# A minibinder against FMN dependent NADH:quinone oxidoreductase

A phenylalanine on a strand of the target, FMN dependent NADH:quinone oxidoreductase, met both the first and third helices of an 82-residue minibinder. Around it lay further aromatic side chains and an acidic loop. Every structure and binding outcome described here came from computation, not measurement.

Target sequence: MTQLLRINSSSRLEGSHSAAVADACEAEFRQKHPGCRVITRNVADGSIPLIAQKTIEGFYAPQDALTDDLKAATVLSDELIAEIQGSDMLLLAVPIYNFSIPAALKAWIDQISRIGHTFSMDETGFKGLVKARRAVIVCAYGAEGYLQEEPFAAANFLEPYLKFLFGFLGIEKIEFVHVQGTATAAPQAFTGKLEEARSEARRVA

Starting binder: GKKSPLEQFKEEDKREYRAELKKRAEKLYKKLGLKMPDDDEEAFKYMRRVANGETGDTSENARQIAKMVQELQREFARRALH

A script chose the changes and applied each round to the current lead, initially the starting binder.

## The aromatic patch and the acidic loop

In round 1, changing Leu6 to Asp and Arg74 to Gln was expected to weaken binding. On binder helix 1, Asp6 still lay against target Phe164, Gly167 and Phe168, a nonpolar setting ill suited to a carboxylate. On helix 3, Gln74 touched target Tyr60 but lacked the arginine's hydrogen bond to the target backbone at Ala61. Either change could have been responsible, and neither was kept.

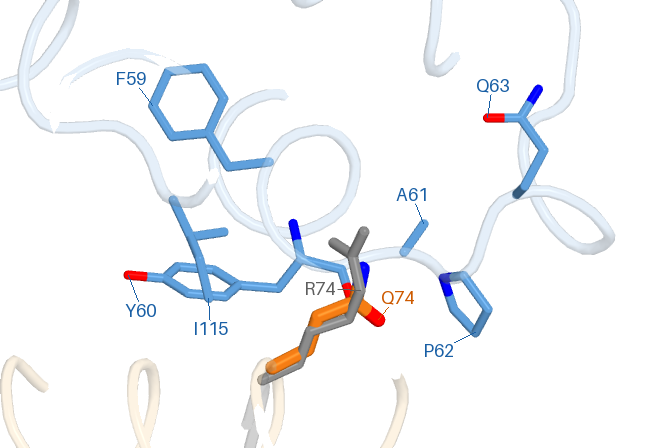
Arg74 to Gln near target Tyr60, Ala61 and Pro62, with the old side chain gray, the new one orange and target residues blue. Here and below, any dashes link polar atoms that lie close in one sampled model; the description keeps to bonds found in a majority of the models.

Once Arg18 was changed to Met in round 2, the predicted interaction weakened. This helix 1 position still touched Glu123 in the target's acidic loop, but no longer hydrogen-bonded to its backbone, and binder Arg48 lost its salt bridge to target Asp122. Methionine also removed a positive charge beside the loop, a plausible cost. Arg18 stayed.

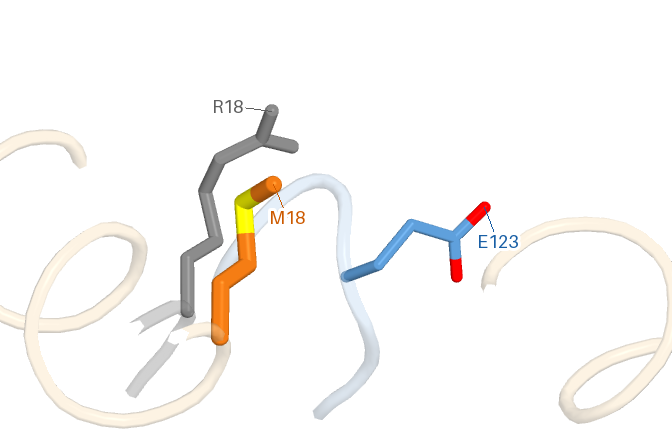
Arg18 to Met beside target Glu123.

According to the structural model, changing Glu12 to Arg and Glu60 to Asp in round 3 increased binding. Neither position, on binder helices 1 and 3 respectively, made steady contact with the target before or after. Elsewhere, binder Lys10 gained a backbone-to-backbone hydrogen bond with target Phe126, the strand phenylalanine, and binder Lys67 formed a salt bridge with target Asp64. The benefit appeared indirect and could not be assigned to either change. Both entered the current lead.

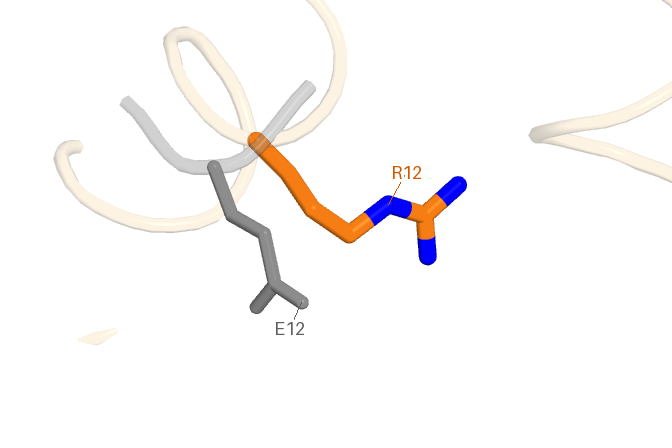
Glu12 to Arg, with no target residue near enough to draw.

In round 4, Arg18 to Lys was expected to leave binding about as it was. Like methionine, lysine touched target Glu123 without the backbone hydrogen bond. That only lysine was tolerated suggested that positive charge mattered more here than the bond. The current lead retained arginine.

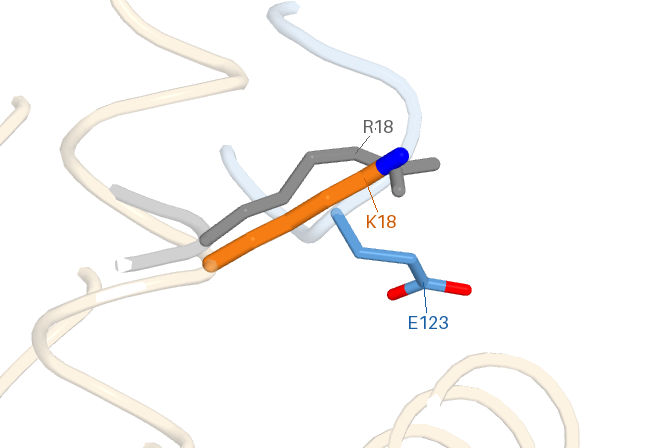
Arg18 to Lys beside target Glu123.

Once Leu6 to Val and Lys45 to Asn were introduced in round 5, the predicted interaction persisted essentially unaltered. Valine, smaller but still nonpolar, preserved the contacts with target Phe164, Gly167 and Phe168. Position 45, on binder helix 2, only grazed target Glu123 with either side chain. Neither change was carried forward.

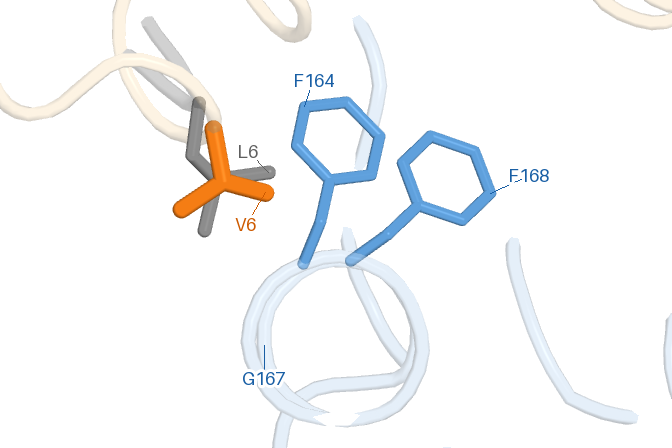
Leu6 to Val against target Phe164, Gly167 and Phe168.

According to the structural model, Phe9 to Asn in round 6 sharply decreased binding. The helix 1 ring had rested against target Phe126, Phe164 and Phe168, whereas the small, polar asparagine found no stable partner. Binder Leu6 also lost touch with target Gly167 and Phe168. Phe9 therefore seemed to anchor this helix on the aromatic patch, and it was retained.

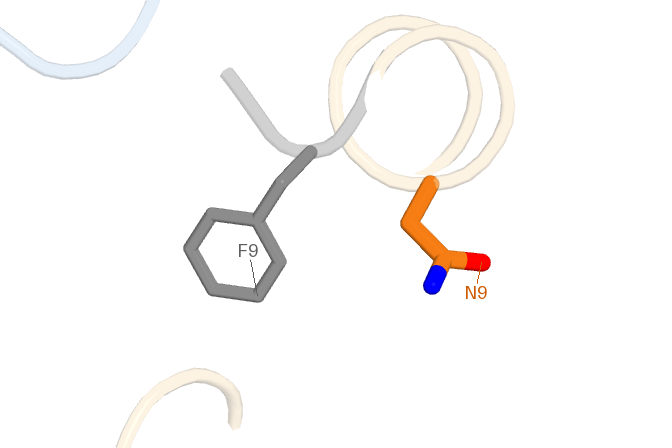
Phe9 to Asn, with the old binder laid onto the new pose and no target residue near enough to draw.

## Helix 3 and the target's strands

In round 7, Ala80 to Leu was expected to weaken binding. Both side chains reached target Phe126 from helix 3, but with leucine present, binder Lys10 lost its contact and backbone hydrogen bond with that residue. The extra bulk may have disturbed the fit around the ring. The change was dropped.

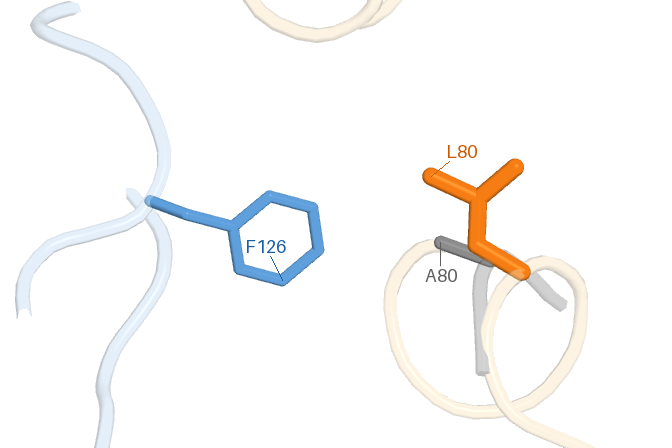
Ala80 to Leu beside target Phe126.

Once Gln73 was changed to Leu in round 8, the predicted interaction weakened greatly. Glutamine had hydrogen-bonded from helix 3 to the backbone of target Met121. Leucine lay against target Met121 and Ile115, but its side chain could not form that bond, and the added nonpolar contact apparently did not compensate. Gln73 stayed.

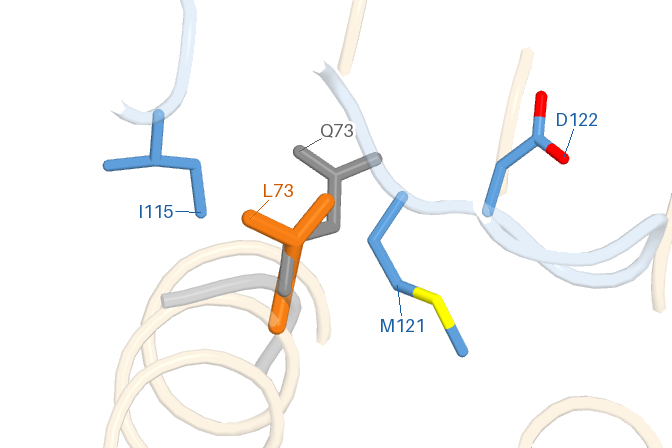
Gln73 to Leu near target Ile115, Met121 and Asp122.

According to the structural model, His82 to Gln in round 9 left binding largely unaffected. At the binder's C terminus, glutamine rested on target Ile56 and Tyr60 as histidine had, suggesting that this contact did not require a ring. The current lead was unchanged.

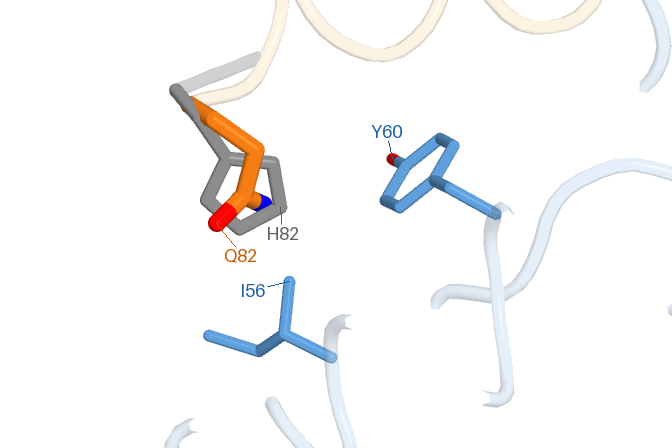
His82 to Gln against target Ile56 and Tyr60.

In round 10, Phe44 to Arg together with Ala80 to Leu was expected to weaken binding severely. Arg44, on binder helix 2, still touched target Glu123 but formed no salt bridge, and binder Leu80 still met target Phe126. Binder Arg48 lost its salt bridge to target Asp122, while binder Leu81 parted from target Phe126 and Phe168. Because Leu80 alone had cost less in the same lead, Arg44 probably added to the loss. Both were discarded.

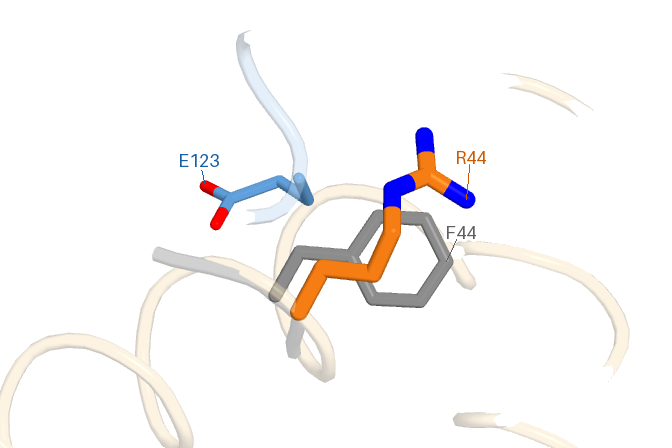
Phe44 to Arg beside target Glu123.

Once Gln73 was changed to Glu in round 11, the predicted interaction weakened. Glutamate touched target Met121 and Asp122 but, like leucine, lost the hydrogen bond to the Met121 backbone. It matched glutamine in shape while lacking the amide donor, and brought negative charge to an acidic loop. Both replacements thus pointed to the value of the amide, which was kept.

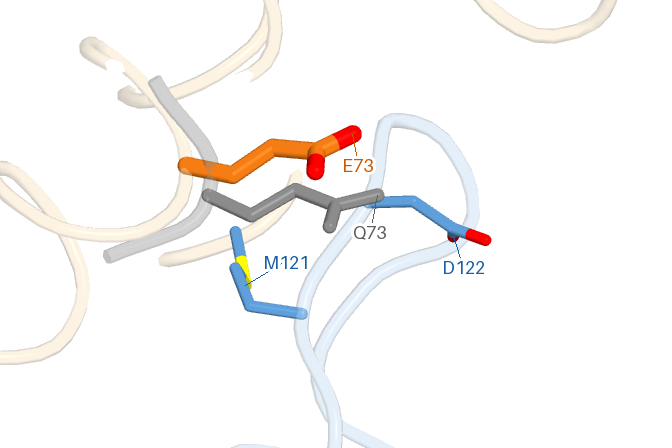
Gln73 to Glu near target Met121 and Asp122.

## The Asp64 loop and the surface around Tyr60 and Phe126

According to the structural model, Lys67 to Arg in round 12 increased binding. This helix 3 position kept its salt bridge with target Asp64 and now also lay against that residue and target Pro62. Nearby, binder Gln70 gained a hydrogen bond to the backbone of target Gln63, and binder Glu71 reached Pro62. Arginine's longer reach and broad charged group may have helped seat the helix on this loop. Arg67 joined the current lead.

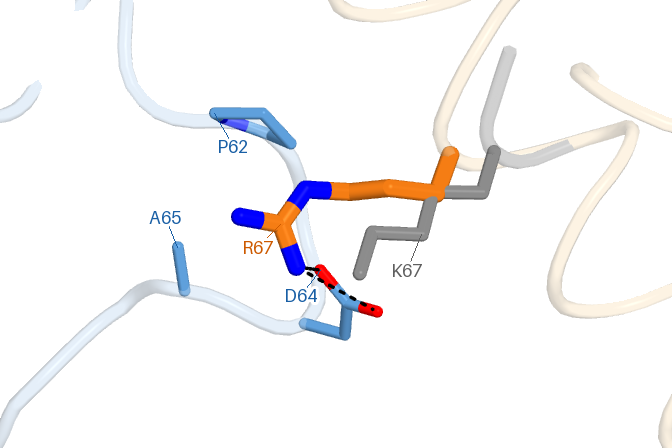
Lys67 to Arg near target Pro62, Asp64 and Ala65.

In round 13, Ala77 to Thr was expected to weaken binding. On helix 3, alanine had touched target Ile115, while threonine also reached target Tyr60, Phe119 and Phe126. However, binder Lys10 lost its backbone bond to Phe126, and binder Arg67 left target Pro62. The branched, polar side chain may have crowded a mostly nonpolar space, and it was not kept.

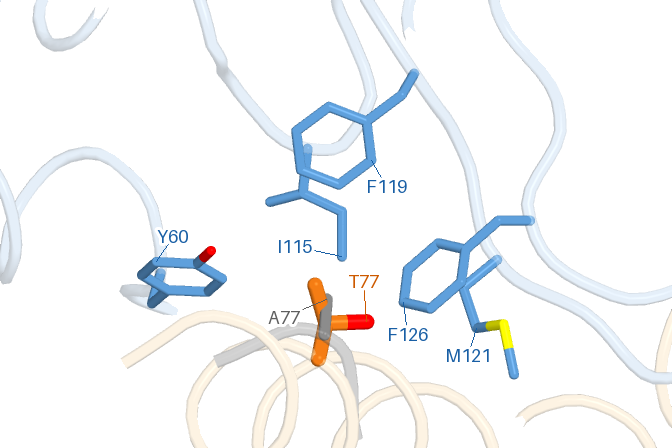
Ala77 to Thr among target Tyr60, Ile115, Phe119 and Phe126.

Once Asp13 was changed to Thr in round 14, the predicted interaction strengthened. On helix 1, aspartate had only brushed target Met121 and Phe126, whereas threonine settled against Phe126. Binder Pro5 gained contact with target Phe164, although binder Lys10 lost its backbone bond to Phe126, so that bond was evidently dispensable. A neutral, methyl-bearing side chain probably suited the ring better than a carboxylate. Thr13 entered the current lead.

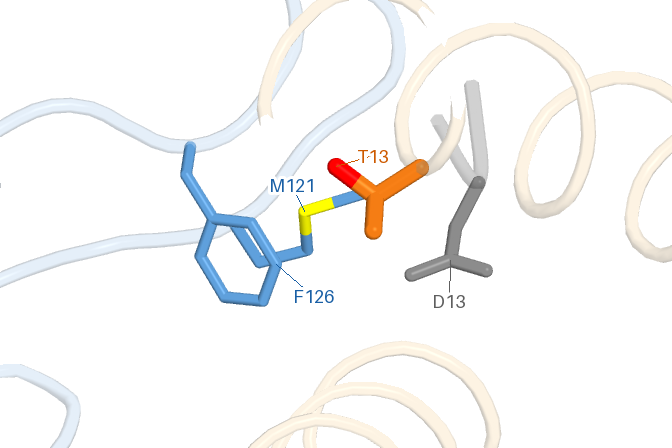
Asp13 to Thr beside target Met121 and Phe126.

According to the structural model, Leu81 to Trp in round 15 decreased binding. At the end of helix 3, leucine had nestled among target Phe119, Phe126 and Phe168. Tryptophan instead met target Ile51, Ile56, Tyr60 and Asp110, and binder His82 lost its contacts with Ile56 and Tyr60. The indole was probably too large for leucine's site, and the change was dropped.

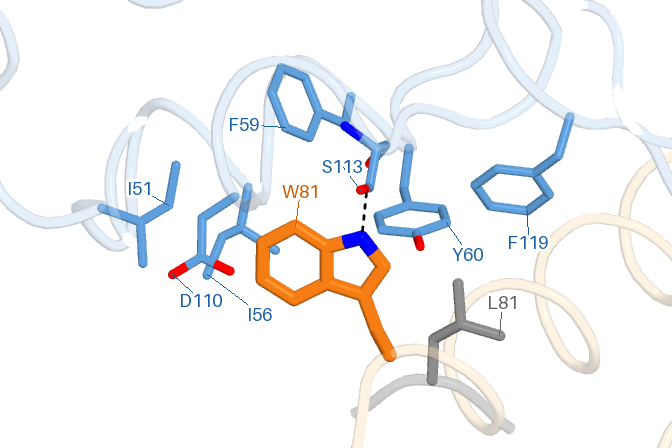
Leu81 to Trp near target Ile51, Ile56, Tyr60 and Asp110.

## The whole interface

The best design was that of round 14, carrying Glu12 to Arg, Asp13 to Thr, Glu60 to Asp and Lys67 to Arg. Its predicted binding was far better than that of the starting binder, and its interface was modelled with confidence.

Final binder: GKKSPLEQFKERTKREYRAELKKRAEKLYKKLGLKMPDDDEEAFKYMRRVANGETGDTSDNARQIARMVQELQREFARRALH

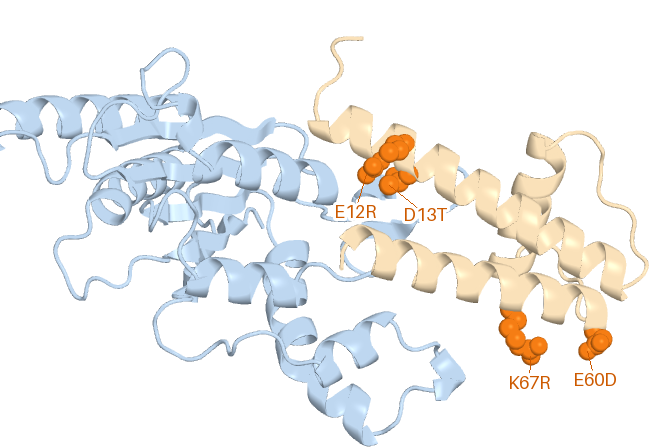
The final complex, with the target pale blue, the binder pale orange and side chains that differ from the start as orange spheres.

The predictions favored nonpolar cover for the target's phenylalanines, supplied by an aromatic ring at binder position 9, an aliphatic residue at 6 and leucine at 81, with neutral threonine at 13. Around this core, they favored glutamine at binder position 73 for the target's Met121 backbone, a positive charge at 18 beside target Glu123, and arginine at 67 for the target's Asp64 loop. Binder position 82 accepted histidine or glutamine, and the evidence for keeping phenylalanine at 44 was less direct. The predictions argued against losing the ring at 9, the charge at 18 or the amide at 73, and against enlarging binder Ala77, Ala80 or Leu81, even where a larger side chain reached more of the target.